The target is an asparaginase/glutaminase C-terminal domain-containing protein from a Thermoplasmatales archaeon: MCEDVALVYFYPGMRADDIPEKKGIVIMGTGLGHVSKNLLSRLKELIENGSTVVMTSQCLYGRVNLNVYSTGRELLKIGVIPAEDMLPEVAYVKLMWVLAHAKDREEIKKLMLTNIAGEIGDRTLY

Our starting design is a 74-residue minibinder: QEEARKEKRLKLFIKFLRKVIRKLRKVAREFRKELRKDGDPDSPEVRRKFVKKSQQIVKEAKAEMIAAEDAANQ

Here is the predicted structure of the unmutated complex.
Amino acid sequence: MCEDVALVYFYPGMRADDIPEKKGIVIMGTGLGHVSKNLLSRLKELIENGSTVVMTSQCLYGRVNLNVYSTGRELLKIGVIPAEDMLPEVAYVKLMWVLAHAKDREEIKKLMLTNIAGEIGDRTLY
Amino acid sequence: QEEARKEKRLKLFIKFLRKVIRKLRKVAREFRKELRKDGDPDSPEVRRKFVKKSQQIVKEAKAEMIAAEDAANQ
Repeated sequence: MCEDVALVYFYPGMRADDIPEKKGIVIMGTGLGHVSKNLLSRLKELIENGSTVVMTSQCLYGRVNLNVYSTGRELLKIGVIPAEDMLPEVAYVKLMWVLAHAKDREEIKKLMLTNIAGEIGDRTLY
Repeated sequence: QEEARKEKRLKLFIKFLRKVIRKLRKVAREFRKELRKDGDPDSPEVRRKFVKKSQQIVKEAKAEMIAAEDAANQ
């Protein structure tokens, strides 16, 4: 397992420096996977430097949908992986394994978005 | 063979991930019930309890998976 992964809780006052440089970064965004716009440059920089960034939701009833709002579409454009309805802790341990076994960035994204054990559901109960 | 080892590691991880998912979903269901009873969908106390329990589950599961991978590599 690759242990160089952070689980980061987003809050509205979070600064760019509060997001560590790691091989994997799992963000717990608000609502549909929202973060404040000032973090986009930091996340872009981390991805360009080789980090894998995965967006999850803080809500126990929530799921990620980055296509609904403009900041979400920008997150997708820079390469943030939407974790759908994966619990943040599940996405965290999955990413640790994926980073240790995937050959490249394309395979990392494919494996993270492939349901292998029921971590990705068709529908999450509200 | 290398392909057989890769397949064995994947099966090990799938079994591990199913266990983690089951434990976390069970805990999430219990805390969703507590949120409904409390009437506050954003109760910081309920969320704090969930985080504490989920972090312990992840910590234990991570240690088990690392030990299992080490055993498989011998």

Two binder helices cover the site. The first lays Leu10, Phe13, Ile14, Leu17 and Ile21 across a largely nonpolar stretch that includes target Val90, Trp97, Ile116 and Ala117, then continues toward target Leu60 and Tyr61. The second passes target Glu89, Tyr92, Met96 and Met1.

Every structure here is predicted, and every effect comes from comparing computed interfaces, with nothing measured. Each round makes swaps in the best binder so far, which we call the baseline.

## Round 1

Leu17Glu, Arg47Met, Ile66Gln and Glu69Arg yield a binder predicted to grip far less firmly than the baseline. The model cannot place it reliably. Binder Leu17 had rested against target Ile116, Ala117 and Glu119, so burying a charge beside another acid is one plausible cause.

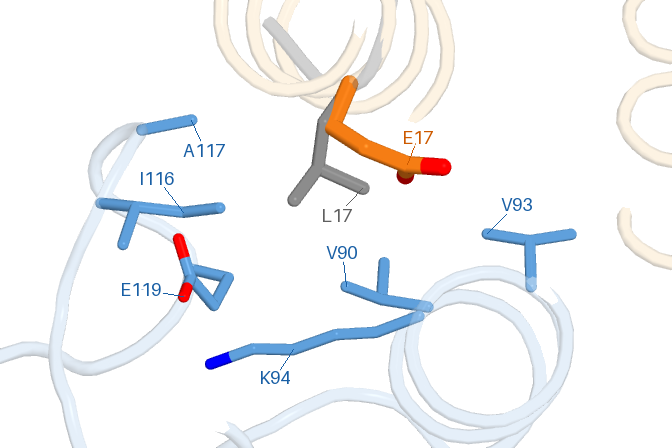
Leu17Glu, laid onto the earlier pose near target Ile116, Ala117 and Glu119, with the old side chain gray, the new one orange and target residues blue. Only one of the repeated predictions is pictured each time, with dashes for its possible hydrogen bonds; the text counts only contacts that most of the models share.

## Round 2

If you make Phe13Tyr, Ile14Leu, Arg47Gln and Glu69Ile, predicted binding drops sharply, and no trustworthy pose emerges. In the baseline, binder Phe13 nestles among target Lys94, Trp97 and Ile116, and binder Ile14 also meets that isoleucine. An added hydroxyl and different branching may fit poorly there.

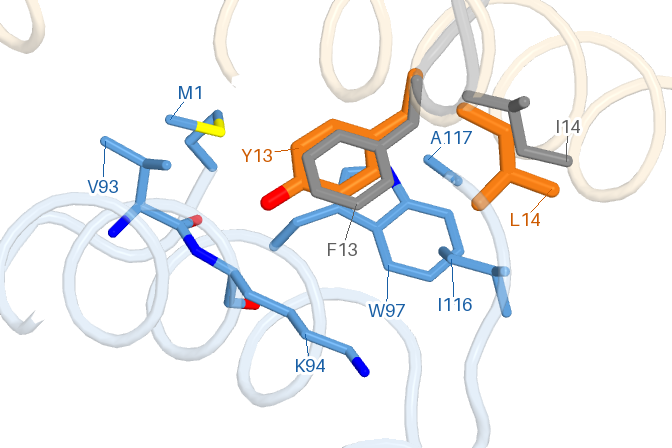
Phe13Tyr and Ile14Leu, overlaid on the earlier pose by target Lys94, Trp97 and Ile116.

## Round 3

Per the model, binding after Ala28Tyr moves upward. The alanine, on the first helix, had no stable partner. Tyrosine reaches target Leu60, Leu87 and Glu89 and hydrogen bonds to the glutamate. It seems to suit this mixed patch, offering the leucines a ring and the acid a hydroxyl. We carry Tyr28 forward.

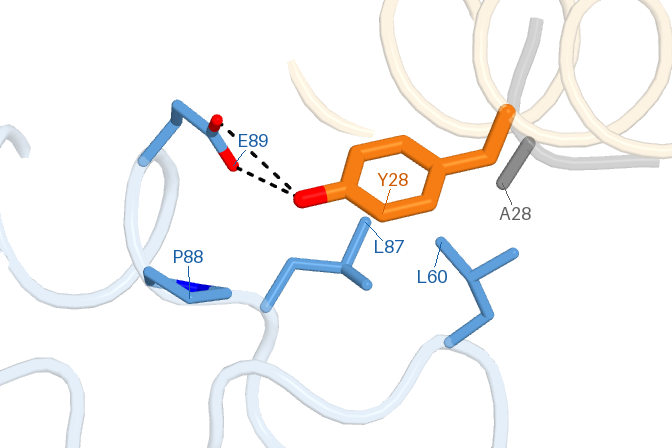
Ala28Tyr beside target Leu60, Leu87 and Glu89.

## Round 4

Next come Phe13Tyr, Ile14Leu, Leu35Phe and Phe50Ala. This binder is predicted to bind far more weakly than the baseline. Its Tyr13 keeps target Trp97 but trades Lys94 and Ile116 for His101, while its Leu14 only grazes target Ile116. The other two positions had little contact to lose, so loosening around that isoleucine may be responsible.

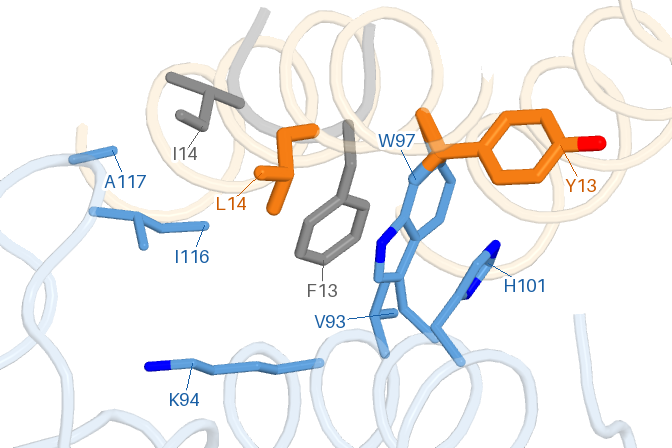
Phe13Tyr and Ile14Leu with target Trp97, His101 and Ile116.

## Round 5

With Phe31Glu, modelled binding holds about steady, and we keep the baseline. Both side chains lean on target Leu60, which suggests that this first-helix position has no need of a ring.

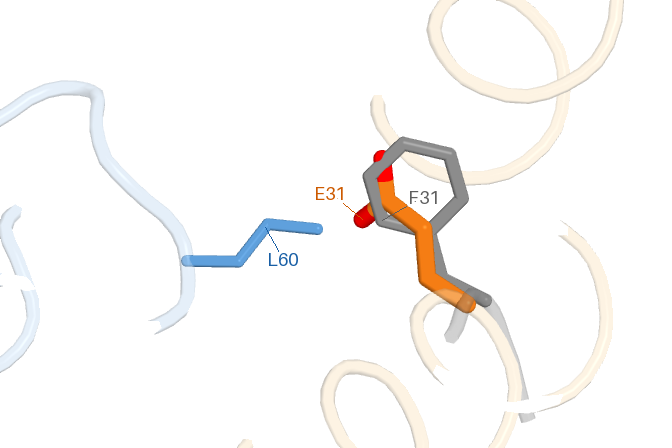
Phe31Glu next to target Leu60.

## Round 6

Arg9Lys, Phe13Met, Leu24Gln and Arg32Gln give a binder expected to hold the target less firmly. Binder Met13 loses the ring's contact with target Ile116, and binder Gln32 lets go of target Tyr61, hydrogen bond included. Either loss could matter, while positions 9 and 24 keep their neighbors.

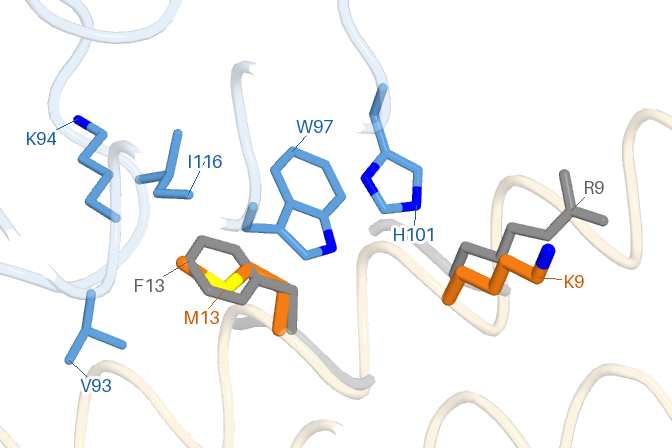
Phe13Met and Arg9Lys near target Trp97, His101 and Ile116.

## Round 7

Make Phe13Gln, Ile14Arg, Leu35Phe and Lys62Arg, and computed binding goes down steeply. There is no dependable pose to inspect, but two greasy side chains that covered target Ile116 are now polar or charged, probably a poor match for it.

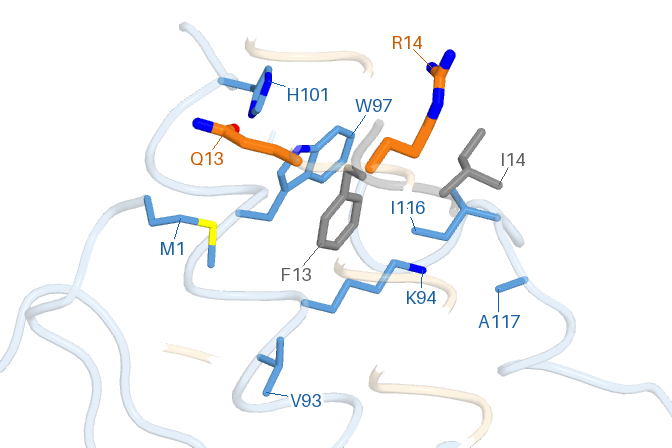
Phe13Gln and Ile14Arg with target Lys94, Trp97 and Ile116.

## Round 8

After Lys6Ile, Ile14Val, Tyr28Phe and Glu69Gln, the model puts binding far below the baseline. Binder Phe28 still meets target Leu60 and Leu87, but lacks the hydroxyl that bonded to target Glu89. Binder Gln69 also gives up a hydrogen bond to the backbone of target Met1, while binder Val14 stays on target Ile116. The missing hydroxyl is a likely contributor, though it is not tested alone.

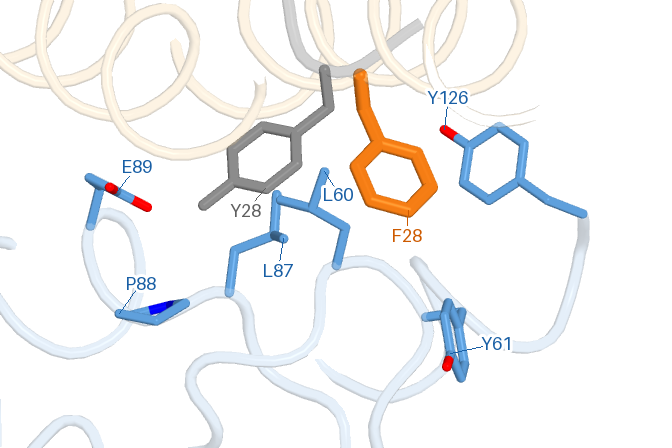
Tyr28Phe among target Leu60, Leu87, Glu89 and Tyr126.

## Round 9

Now take Ile14Thr, Leu24Met, Phe31Leu and Arg32Gln. This design is predicted to bind about as strongly as the baseline, which stays. Threonine keeps target Ile116, methionine keeps target Glu89 and adds Val90, and leucine keeps target Leu60. This time glutamine preserves the hydrogen bond to target Tyr61, so the replacements appear to do much the same jobs.

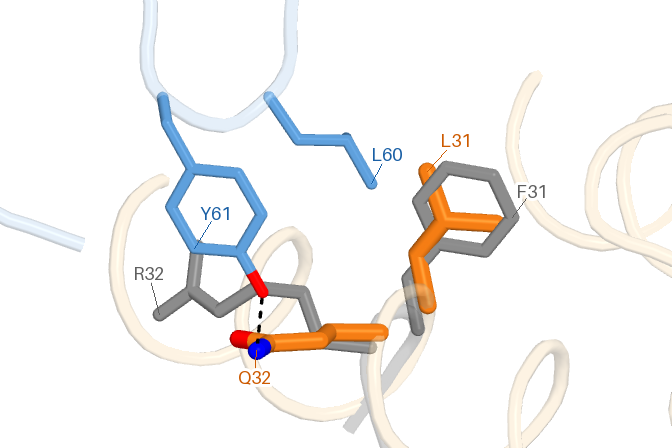
Arg32Gln and Phe31Leu beside target Leu60 and Tyr61.

## Round 10

With Arg18Lys, Ile21Val, Leu24Tyr and Phe31Ile, predicted binding deteriorates. The shorter binder Val21 exchanges target Ala117 for Gly118, the bulky Tyr24 comes off target Glu89, and Ile31 leaves target Leu60. The middle of the first helix may simply fit less snugly.

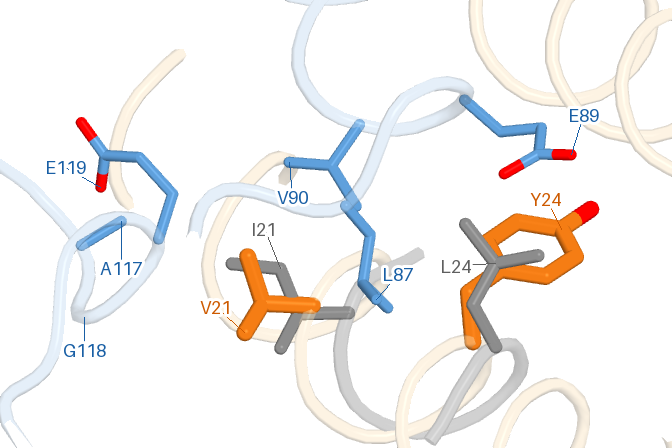
Ile21Val and Leu24Tyr near target Glu89, Val90 and Ala117.

## Round 11

Arg9Glu, Arg32Asp, Asp42Asn and Ser54Lys yield a binder modelled to grip more firmly than the baseline. On the second helix, Ser54 only brushed target Glu89, whereas the longer, positive lysine lies against it and forms a salt bridge. Binder Asp32 retains target Leu60 and Tyr61, and positions 9 and 42 make little or no contact. The salt bridge is a tempting explanation, but the swaps arrive together, and all four go forward.

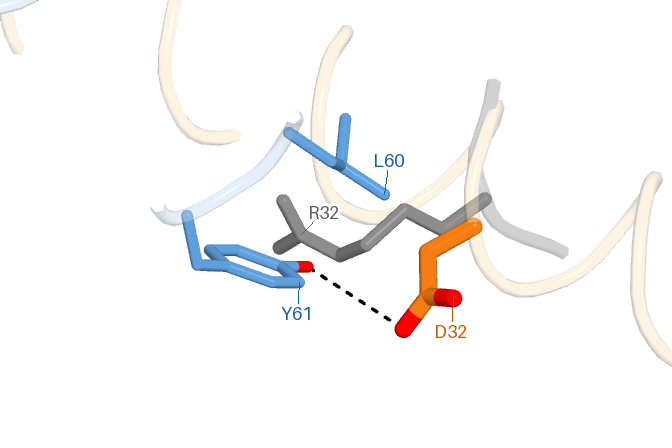
Arg32Asp with target Leu60 and Tyr61.

## Round 12

If you make Phe16Ile, Leu17Met, Val58Ala and Glu69Phe, expected binding goes down. Binder Met17 shifts from target Ile116 toward Val93 and Lys94, and the small Ala58 no longer reaches target Tyr92. The hydrogen bond to target Met1 and the salt bridge to target Glu89 also vanish, so the cost may be shared.

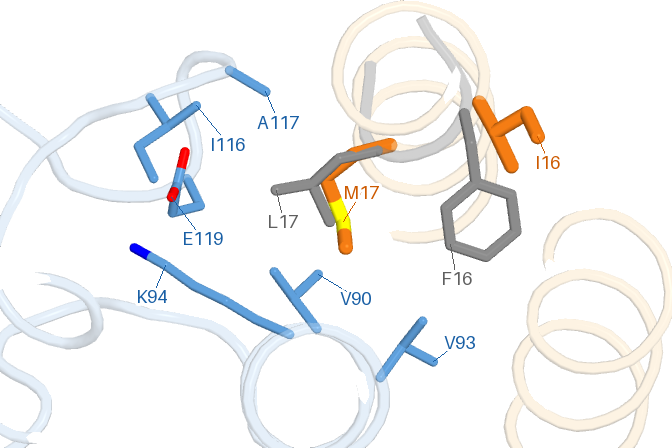
Leu17Met and Phe16Ile by target Val93, Lys94 and Ile116.

## Round 13

Per the model, Phe13Leu, Leu17Tyr, Asp32Arg and Glu69Arg send binding a long way downward, leaving the pose uncertain. Arginine at 32 served in earlier baselines, so suspicion falls more on shrinking one side chain and enlarging another over target Ile116.

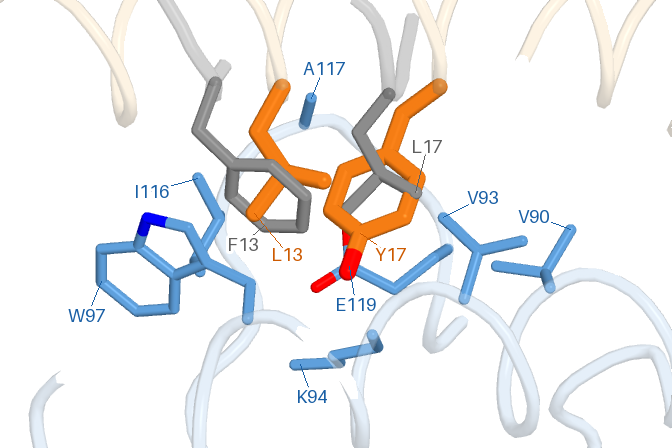
Leu17Tyr and Phe13Leu near target Val93, Trp97 and Ile116.

## Round 14

Here we have Ile21Gln, Tyr28Met, Lys54His and Met65Gln. The binder is computed to bind much more weakly than the baseline. Its Gln21 gains hydrogen bonds to the backbone of target Ala117 and Glu119, but target Glu89 loses both the tyrosine's hydrogen bond and the lysine's salt bridge. A new bond from binder His54 to that acid apparently cannot compensate.

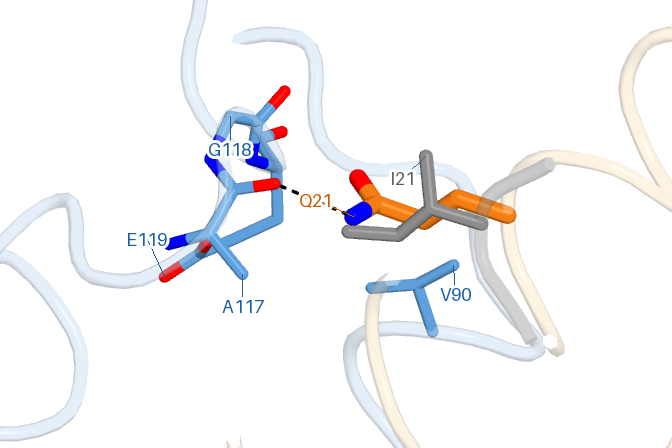
Ile21Gln beside target Val90, Ala117 and Glu119.

## Round 15

With Leu24His alone, predicted binding deteriorates severely. Histidine sits against target Glu89 just as leucine did, so the local contacts do not explain the drop. Hydrogen bonds to target Tyr61 and Tyr92 disappear elsewhere, perhaps because the polar ring disturbs how the helices settle.

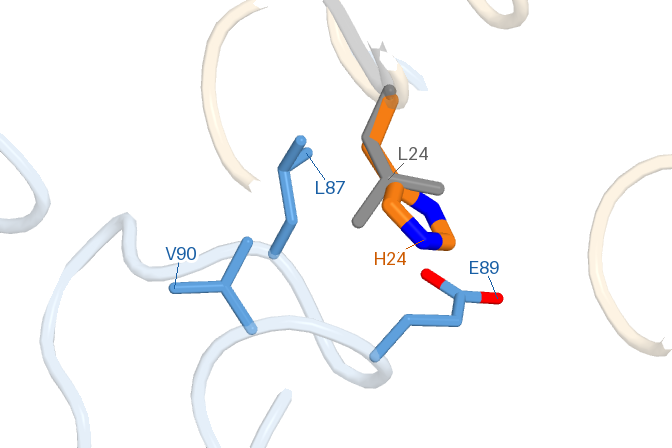
Leu24His with target Leu87, Glu89 and Val90.

## Round 16

Arg18Met, Val20Thr, Ile21Trp and Tyr28Thr produce a far looser predicted grip. Binder Thr28 keeps target Leu60 but falls short of Leu87 and Glu89. Binder Trp21 leaves target Ala117 for Gly118, whose backbone loses its hydrogen bond with binder Arg25. One new side chain may be too small and the other too large.

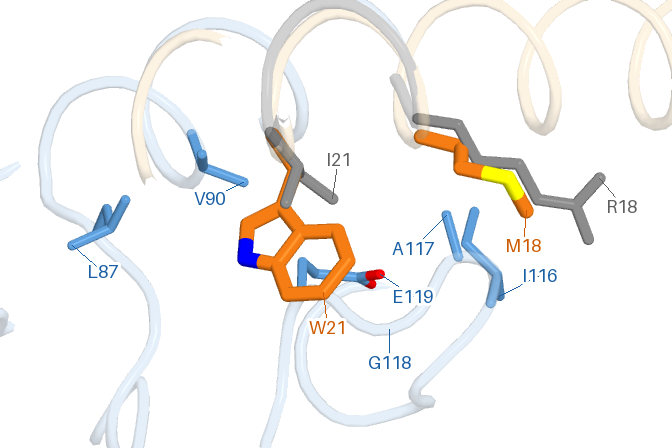
Ile21Trp and Arg18Met near target Val90, Ala117 and Gly118.

## Round 17

Make Phe13Tyr, Ile14Tyr, Lys54Met and Met65Lys, and modelled binding plunges. Without a credible pose, we can only suspect that two tyrosines crowd target Ile116 and that target Glu89 misses its positive partner.

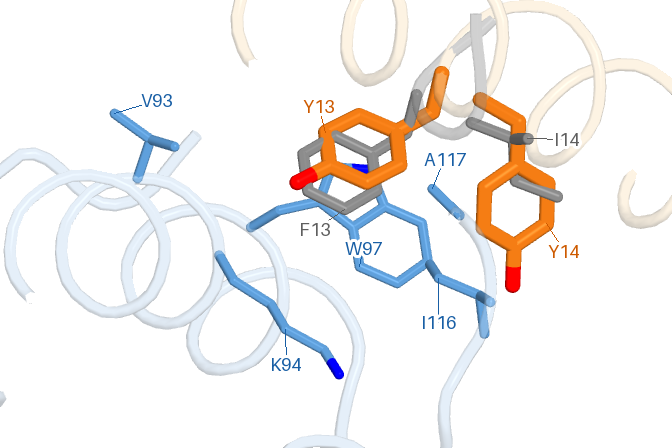
Phe13Tyr and Ile14Tyr, placed on the earlier pose by target Trp97 and Ile116.

## Round 18

After Glu69Ala, computed binding hardly moves either way, and the baseline stands. Alanine forfeits the hydrogen bond to the backbone of target Met1, suggesting that this contact near the binder's end contributes little.

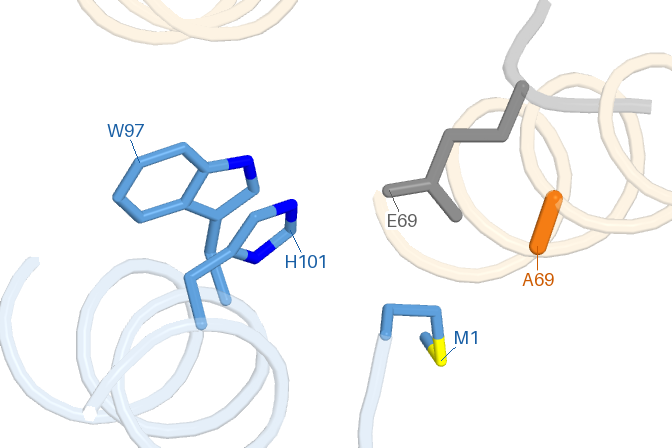
Glu69Ala with target Met1, Trp97 and His101.

## Round 19

Now consider Phe16Ile, Phe31Glu, Val51Arg and Asn73Asp. This binder is predicted to bind more strongly than the baseline, and we keep all four swaps. None of the new side chains holds a steady contact with the target. Elsewhere, binder Glu9 gains a hydrogen bond to target His101, while the salt bridge to target Glu89 and the bond to target Tyr61 are lost. The contacts leave this gain unexplained.

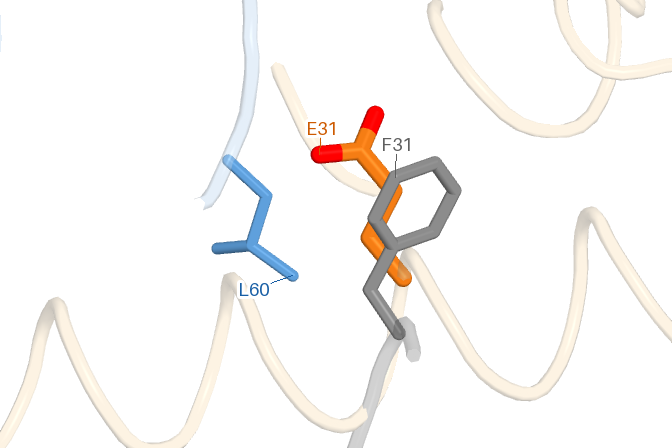
Phe31Glu beside target Leu60.

## What this target wants

Round 19 gives the best design overall, predicted to bind far better than the start: QEEARKEKELKLFIKILRKVIRKLRKVYREEDKELRKDGDPNSPEVRRKFRKKKQQIVKEAKAEMIAAEDAADQ

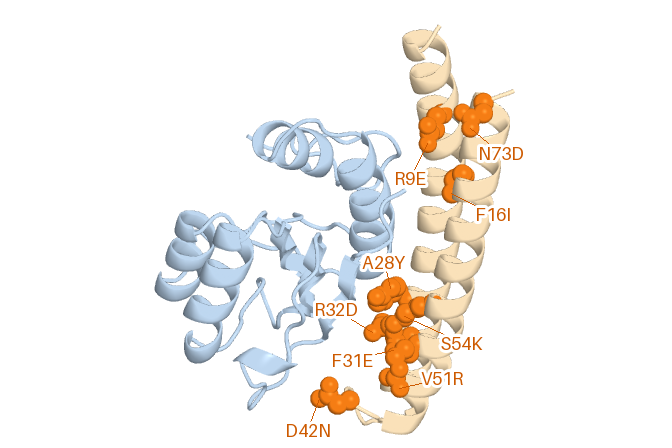
The final complex, with the target pale blue, the binder pale orange and side chains that differ from the start as orange spheres.

The predictions favor a nonpolar face on the binder's first helix, with Phe13, Leu17 and Ile21 covering target Trp97, Ile116, Ala117 and Val90. Every round that changes one of those three fares worse, though always alongside other swaps.

The clearest single gain is binder Tyr28, which offers a ring to target Leu60 and Leu87 and a hydroxyl to Glu89. Around that same acid, the predictions favor leucine or perhaps methionine at binder position 24 and, less certainly, Lys54 and Val58. Binder positions 31, 32 and 69 are more forgiving.

To preserve predicted binding, avoid histidine at 24, keep both ring and hydroxyl at 28, and be wary of adding charge or bulk to the nonpolar face.